# An antibody Fv against UPF0125 protein CUN60_07530

Our target was UPF0125 protein CUN60_07530, from Pseudomonadota.

Target sequence: MELIEIEVAFATPLLQKIIKLTVPTNTKITEAIQLSGIEKYFPGYELTNMPVGIFGKRQFETENYTLKAGDRIEIYRPLSKTPNQKRLERAKNK

Starting antibody, numbered sequentially along each chain: VH: QVQLVQSGAEVKKPGASVKVSCKAFGYTFTDYYIHWVRQAPGQGLEWVGWIDPFMNLTNYAQKFQGRVTMTRDTSISTAYMELSRLRSDDTAVYYCARSVEDYYDLDIWGQGTMVTVSS VL: DIQMTQSPSSVSASVGDRVTIACRASESVSNYLNWYQQRPGKAPQLLIYAADNLESGVPSRFSGSGSGTDFTLTINSLQPEDFATYYCQQSYSRYVTFGGGTKLEIK

Folding the sequences together gives this model.
Amino acid sequence: MELIEIEVAFATPLLQKIIKLTVPTNTKITEAIQLSGIEKYFPGYELTNMPVGIFGKRQFETENYTLKAGDRIEIYRPLSKTPNQKRLERAKNK
Amino acid sequence: QVQLVQSGAEVKKPGASVKVSCKAFGYTFTDYYIHWVRQAPGQGLEWVGWIDPFMNLTNYAQKFQGRVTMTRDTSISTAYMELSRLRSDDTAVYYCARSVEDYYDLDIWGQGTMVTVSS
Amino acid sequence: DIQMTQSPSSVSASVGDRVTIACRASESVSNYLNWYQQRPGKAPQLLIYAADNLESGVPSRFSGSGSGTDFTLTINSLQPEDFATYYCQQSYSRYVTFGGGTKLEIK
Repeated sequence: MELIEIEVAFATPLLQKIIKLTVPTNTKITEAIQLSGIEKYFPGYELTNMPVGIFGKRQFETENYTLKAGDRIEIYRPLSKTPNQKRLERAKNK
Repeated sequence: QVQLVQSGAEVKKPGASVKVSCKAFGYTFTDYYIHWVRQAPGQGLEWVGWIDPFMNLTNYAQKFQGRVTMTRDTSISTAYMELSRLRSDDTAVYYCARSVEDYYDLDIWGQGTMVTVSS
Repeated sequence: DIQMTQSPSSVSASVGDRVTIACRASESVSNYLNWYQQRPGKAPQLLIYAADNLESGVPSRFSGSGSGTDFTLTINSLQPEDFATYYCQQSYSRYVTFGGGTKLEIK
């Protein structure tokens, strides 16, 4: 079984964590988040149910994504504003 | 109202480092990515990298990997770019710009910081 | 890296003309394509995001189209203030890249 090294990242204003781990190539994003143990640092968050991205790019179909060596899984913080809300705000300022 | 204000021009010798600052005004600093983009005299735009100020994560263009470090201080809404082992072809105007996280549309740009590297 | 190729590299046109600038990606970038205007001595300004969305405050004579690998920026009824250099930029890949630019000169 081929193994790859990846990272899992999450942050709040008070704590940022990047966890490096080695997983099989067939590991799904959600499984990797669980295997990382990152949830222990952030009680009150259900990190496996939150939006994710790879190096800042959202992954909408996480079950179909094939992890690659060197990927960084980024768990997006709870959003106070969506991208569309941010663009609406910038339109008001013009 | 919404603006990015950069530190002043720098003159450096080859082999030195430079650190440029970018202070955000008029918006929640941690809601947007900060990108750094440079432009050599008479040339086009070249992406250097981005920082996510909320998560303190970075992503650098391959040609700058190992020479660039991007940091931020959320208490003063300021992003920094440090470029080391400078050479003459690093002479450029360095811009910071913010983006929304999905399309990286750079809607607000700093005024630019001229960095001149000469012996 | 995804290479972005702009054509033409420069164009001269008269006030009132319709100008089209092309941007081609070396591989698909879906609709992750933005357009910028840069006037001499100034920072770039966002014109179009996500291929065809006009940024607020940008005149309606500007429009974008395309997806995948082939994109265009169109300026209808060229104005004197449109003298500038125009850049496309993709954000599909991990590494952002810009096109080489198209310099628009007003006759």

Every structure and binding effect here was predicted by computer rather than measured at the bench.

## Around the target's Lys57, Phe55 and Arg87

We began with a double mutant, VH Asp31 to Asn and VH Asp102 to Tyr. The first aspartate had contacted the target's Arg77 and Lys86, the second its Lys57, Pro83 and Arg87. With both mutations, predicted affinity fell sharply. No reliable pose emerged, but removing two salt-bridging acids was a plausible cause. The starting design remained the current lead.

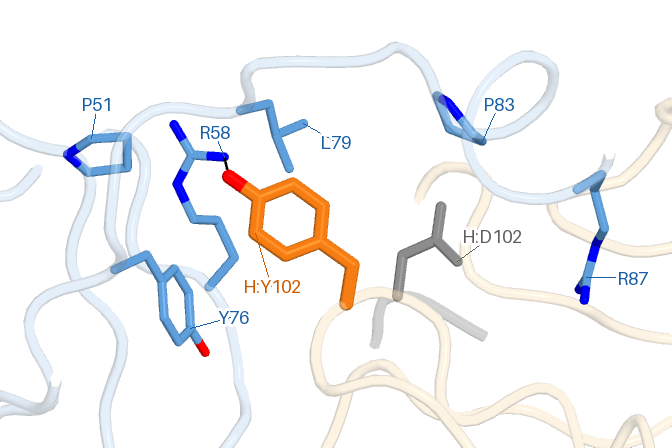
VH Asp102 to Tyr near target Arg58, Pro83 and Arg87, with the old side chain gray, the new one orange and target residues blue. The close-ups each come from a single predicted structure, whose polar contacts are dashed; some don't hold up in repeat predictions, and the text doesn't count them.

Next came VL Ser91 to Gly, where the CDR-L3 backbone had hydrogen-bonded to target Lys57. This mutant was predicted to perform on par with the current lead and was not kept. The bond survived, presumably because it needed no side chain.

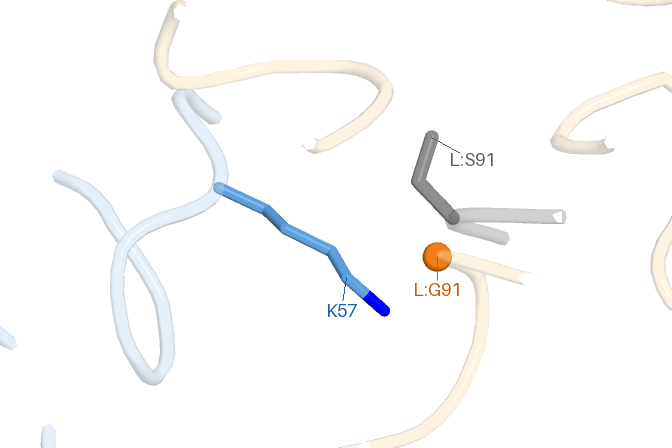
VL Ser91 to Gly beside target Lys57.

In CDR-H2, VH Asn59 to Ile replaced a residue that had only grazed target Phe55. The prediction read weaker binding. The mutant could not be placed with confidence, and so slight a contact did not explain the loss.

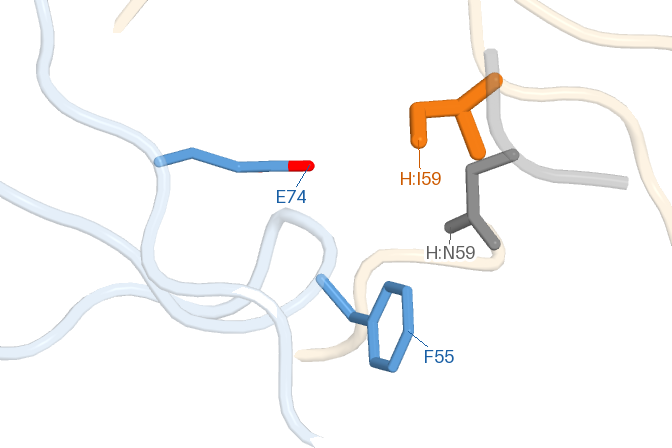
VH Asn59 to Ile near target Phe55 and Glu74.

VH Tyr103 to Ser removed a CDR-H3 ring that had just brushed target Arg87. Modelled binding went down steeply. There was no dependable pose to inspect; perhaps the ring had supported the loop's shape.

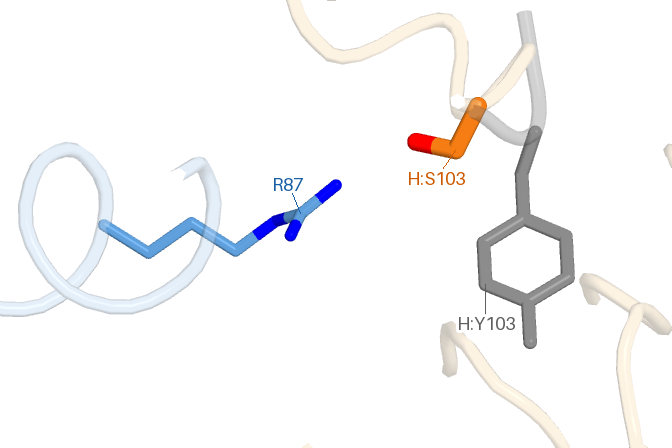
VH Tyr103 to Ser beside target Arg87.

VL Arg94 to Ile changed a CDR-L3 residue that had rested against target Phe55. The calculation flagged a possible affinity loss. The new pose was uncertain, though a short, branched side chain may have lacked arginine's reach.

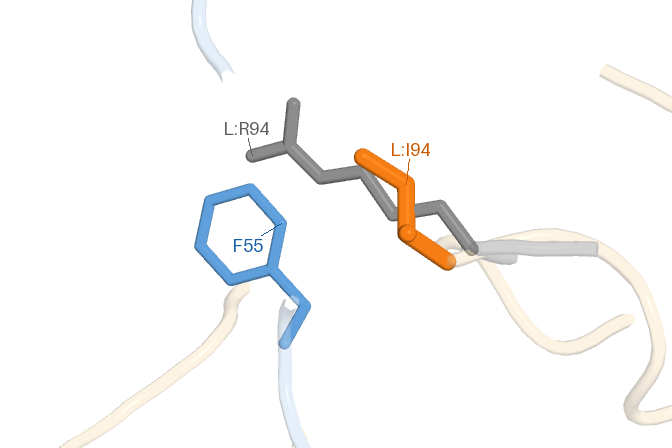
VL Arg94 to Ile beside target Phe55.

VL Tyr49 to Gln altered a framework residue that had lain against target Arg87. It appeared highly detrimental to predicted binding. No trustworthy pose resulted, but aromatic rings offer arginine a flat surface that glutamine probably could not replace.

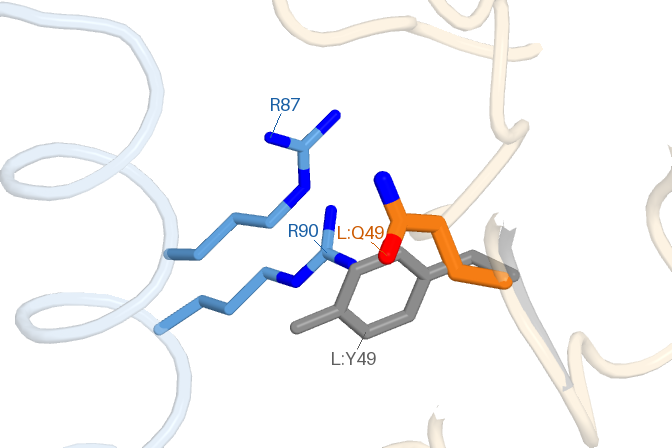
VL Tyr49 to Gln, overlaid on the earlier design's pose, with target Arg87 and Arg90.

## The basic helix and the loop at Gly56

The next mutant combined VH Val100 to Trp with VH Asp107 to Gln, both in CDR-H3. The valine had nestled against the target's helical Pro83, Lys86 and Arg87, and the aspartate had paired with its Arg90. When the binder carried both, computed affinity dropped a long way. No convincing pose was found, so crowding, lost charge or both could have been responsible.

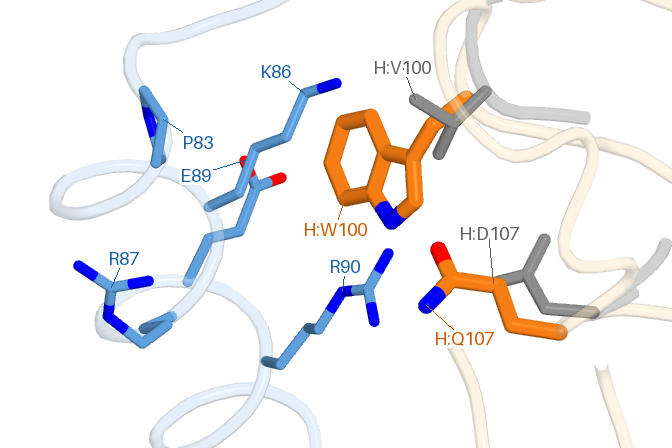
VH Val100 to Trp and VH Asp107 to Gln near target Pro83, Lys86, Arg87 and Arg90.

What about VH Trp50 to Asn? This CDR-H2 ring had covered target Phe55 and Gly56. The mutant was predicted to perform about as well as the current lead, which stayed in place. Asparagine made no steady contact, and VH Glu101 lost its salt bridge to target Arg58, suggesting that neither the ring nor that bridge was essential.

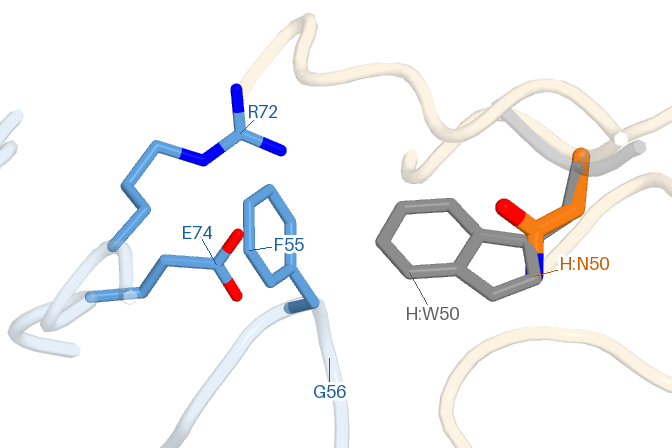
VH Trp50 to Asn near target Phe55 and Gly56.

VH Glu101 to Asp shortened a CDR-H3 acid that had formed salt bridges with target Arg58 and Lys86 and touched Pro83. The computed verdict was far better binding, and this mutant became the current lead. The aspartate still touched target Pro83 but paired with Arg87. Its neighbor, VH Asp102, gave up those same partners, settling against target Lys57 and bonding to the Arg58 backbone. The shorter acid may have let the loop fit better while keeping its charge.

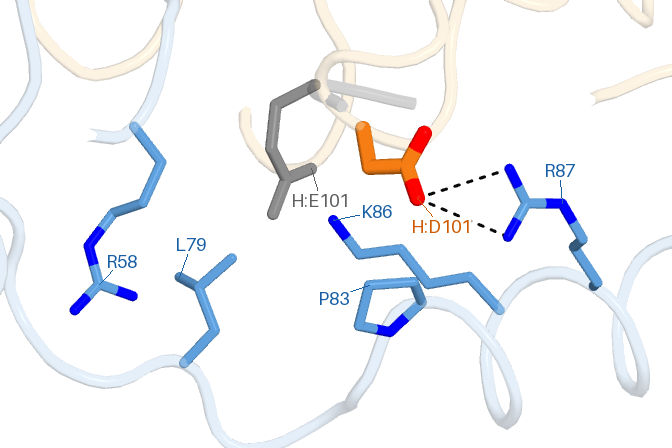
VH Glu101 to Asp among target Arg58, Pro83, Lys86 and Arg87.

On that background came VH Val100 to Asn, at the valine lying against target Pro83, Lys86 and Arg87. Predicted binding went down markedly. Asparagine still reached target Pro83 and Arg87, but not Lys86, and VH Phe54 lost its packing against target Ala11 and Thr12. A polar amide probably suited the proline and the hydrocarbon stems of the basic residues poorly.

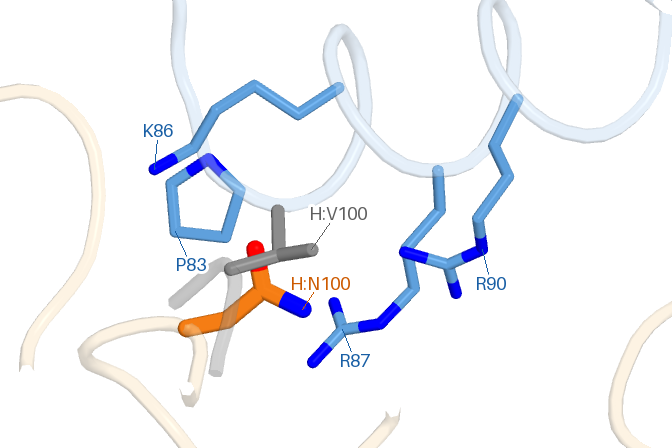
VH Val100 to Asn near target Pro83, Lys86, Arg87 and Arg90.

VH Val100 to Asp then arrived with VH Asp105 to Pro, changing that same valine and an acid that had bridged target Arg87 and Arg90. The prediction flagged a large affinity loss. The new aspartate paired with target Arg90, but proline made no lasting contact, and VH Asp101 lost its bridge to target Arg87. One new charge pair apparently could not repay the lost packing and bridges.

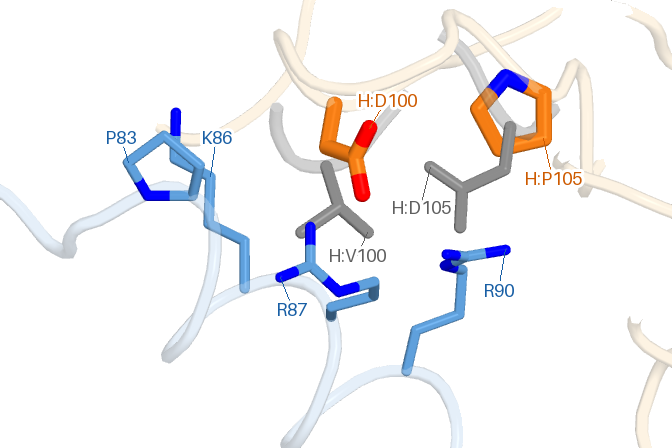
VH Val100 to Asp and VH Asp105 to Pro near target Pro83, Lys86, Arg87 and Arg90.

## CDR-H1, CDR-H3 and CDR-L3

Then came VH Tyr33 to Arg with VH Ser99 to Gly. The CDR-H1 tyrosine had only skimmed target Gly56, Glu74 and Tyr76, and the CDR-H3 serine had no stable target contact. The pair appeared beneficial to predicted binding and joined VH Asp101 in the current lead. Arginine lay against target Gly56 and hydrogen-bonded to its backbone, while VH Asp31 and VH Asp101 gained salt bridges to target Lys81 and Lys86, respectively. Glycine made no steady contact but may have eased the loop's geometry. Neither mutation was tested alone, so the credit could not be divided.

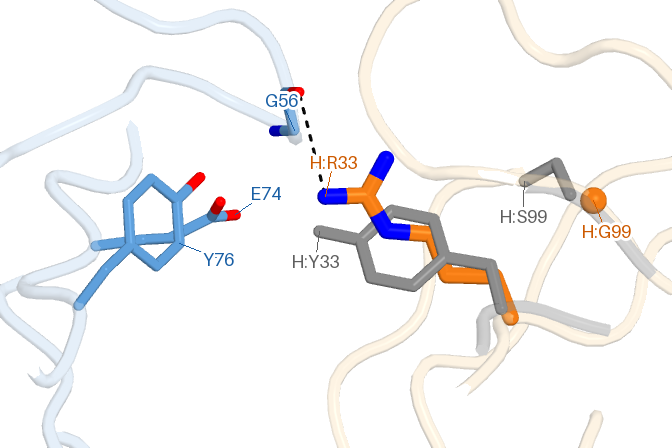
VH Tyr33 to Arg and VH Ser99 to Gly, with target Gly56, Glu74 and Tyr76.

VH Tyr32 to Met was paired with VL Ser91 to Trp. The tyrosine had leaned on target Lys86 and bonded to its backbone; the serine's backbone had bonded to target Lys57. With these in the binder, expected affinity fell. Tryptophan kept the backbone bond, but methionine merely grazed target Arg90. Losing the tyrosine's hold seemed the likelier cause, although tryptophan's bulk could have contributed.

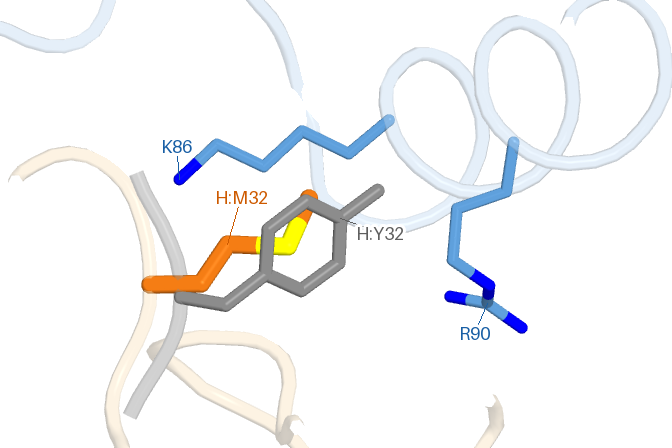
VH Tyr32 to Met near target Lys86 and Arg90.

VH Asp101 to Ser removed the acid that by now paired with target Lys86. In the model, this mutant performed far worse than the current lead. Serine made only glancing contact with target Arg87. Taken with the glutamate comparison, this suggested that the position needed both short reach and negative charge.

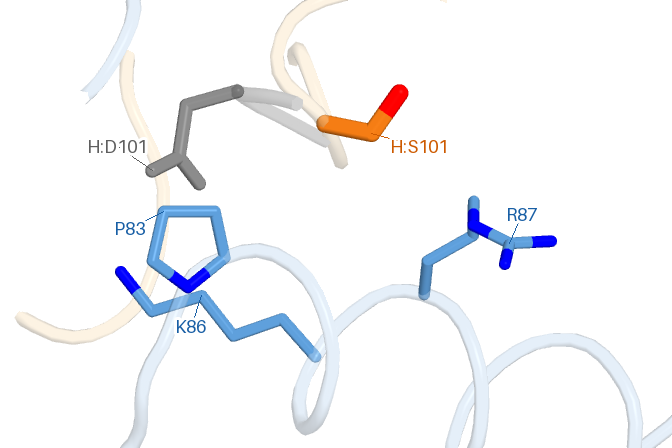
VH Asp101 to Ser near target Pro83, Lys86 and Arg87.

Next were VH Arg33 to Phe and VH Asp102 to Glu. The arginine had bonded to target Gly56, and the aspartate had engaged target Lys57, Pro83 and Arg87. The prediction read much weaker binding. Phenylalanine still touched target Gly56 but could not hydrogen-bond to it; glutamate kept target Pro83 and Arg87 but lost the backbone bond to Lys57. VH Phe54 also lost packing, so the cost may have been spread across the interface.

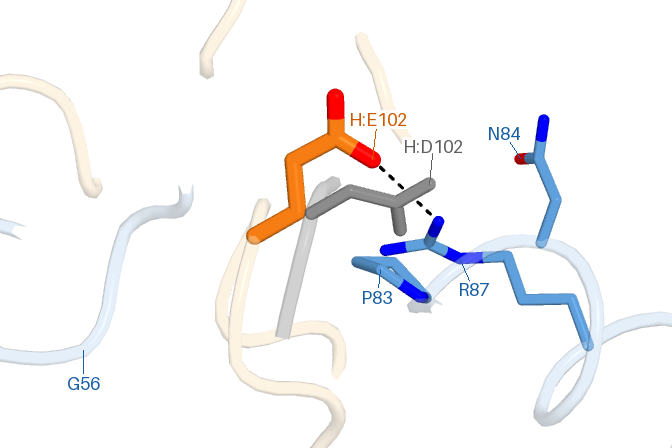
VH Asp102 to Glu near target Gly56, Pro83, Asn84 and Arg87.

VH Asp102 to Glu returned with VL Ser91 to Glu, at two positions whose backbones had bonded to target Lys57. Computed binding went down. Both bonds persisted, and VL Glu91 added a salt bridge to that lysine, but VH Glu102 lacked the aspartate's bridge to target Arg87. The longer CDR-H3 acid may have fitted less well, although neither mutant carrying it isolated its effect.

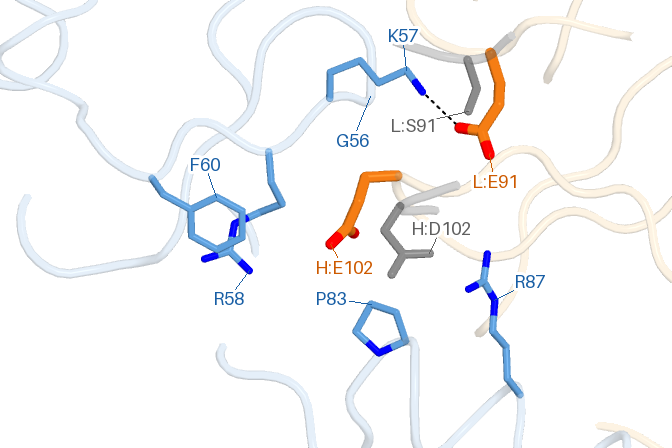
VH Asp102 to Glu and VL Ser91 to Glu near target Lys57, Pro83 and Arg87.

VH Val100 to Asp and VH Asp105 to Pro were tried again on the current lead. Here the valine had touched target Pro83 and Arg87, and the aspartate had bridged target Arg87 and Arg90. The calculation flagged a steep affinity loss. The new acid again paired with target Arg90, which proline scarcely reached, and VH Asp102 lost its bond to target Lys57. Besides removing contacts, the pair may have distorted the loop.

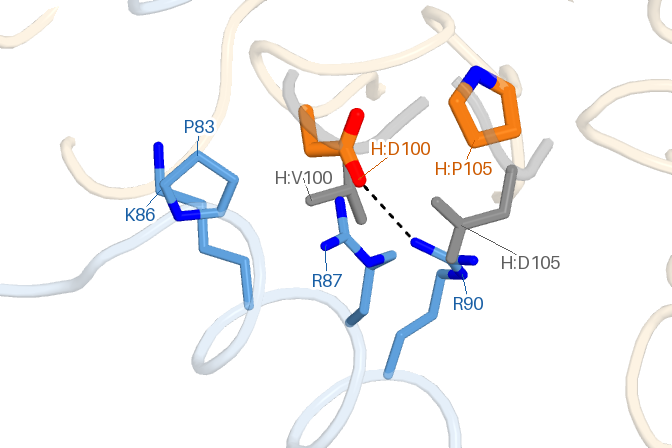
VH Val100 to Asp and VH Asp105 to Pro beside target Pro83, Lys86, Arg87 and Arg90.

VH Asp31 to Asn and VH Asp102 to Tyr also recurred. The first acid had engaged target Lys81 and Lys86, close to the like-charged Glu89; the second had held target Lys57, Pro83 and Arg87. The pair appeared detrimental to modelled binding. Asparagine only brushed target Lys81, while tyrosine lay against target Phe60 and Leu88. That hydrophobic contact apparently did not make up for the lost salt bridges and hydrogen bonds.

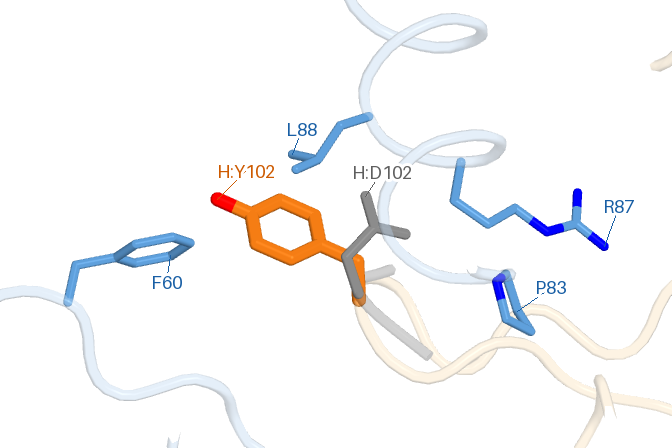
VH Asp102 to Tyr among target Phe60, Pro83, Arg87 and Leu88.

## The whole interface

The best design carried VH Tyr33 to Arg, VH Ser99 to Gly and VH Glu101 to Asp. It was predicted to bind far better than the start, with a confidently modelled interface.

Final sequence: VH: QVQLVQSGAEVKKPGASVKVSCKAFGYTFTDYRIHWVRQAPGQGLEWVGWIDPFMNLTNYAQKFQGRVTMTRDTSISTAYMELSRLRSDDTAVYYCARGVDDYYDLDIWGQGTMVTVSS VL: DIQMTQSPSSVSASVGDRVTIACRASESVSNYLNWYQQRPGKAPQLLIYAADNLESGVPSRFSGSGSGTDFTLTINSLQPEDFATYYCQQSYSRYVTFGGGTKLEIK

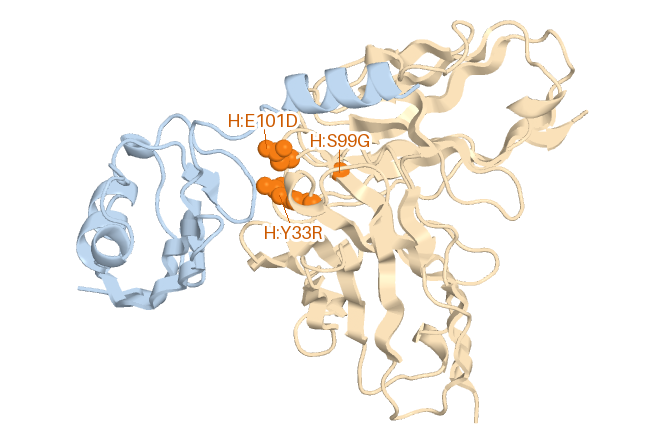
The final complex, with the target pale blue, the binder pale orange and side chains that differ from the start as orange spheres.

So what did this target want? Above all, the predictions favored short CDR-H3 acids facing its basic helix: VH Asp101 at target Lys86, VH Asp102 at target Arg87, and VH Asp105 at target Arg87 and Arg90. The evidence was cleanest at VH position 101, where aspartate beat both glutamate and serine; the other acids were changed only in double mutants.

Around those charges, the predictions favored a small hydrophobic residue at VH position 100 and tyrosines at VH position 103 and VL position 49. Paired mutations also supported keeping VH Asp31 and VH Tyr32. Along the target loop from Phe55 to Lys57, the preferred residues were VH Asn59, VL Arg94 and the hydrogen-bonding VH Arg33, introduced together with VH Gly99. VH Trp50 and VL Ser91 each tolerated a smaller replacement.

The changes to avoid, by these predictions, were neutralizing the acids, making VH Val100 polar and stripping the tyrosines near the helix. A new salt bridge or hydrophobic contact was no guarantee of better predicted binding when established contacts were lost along the way.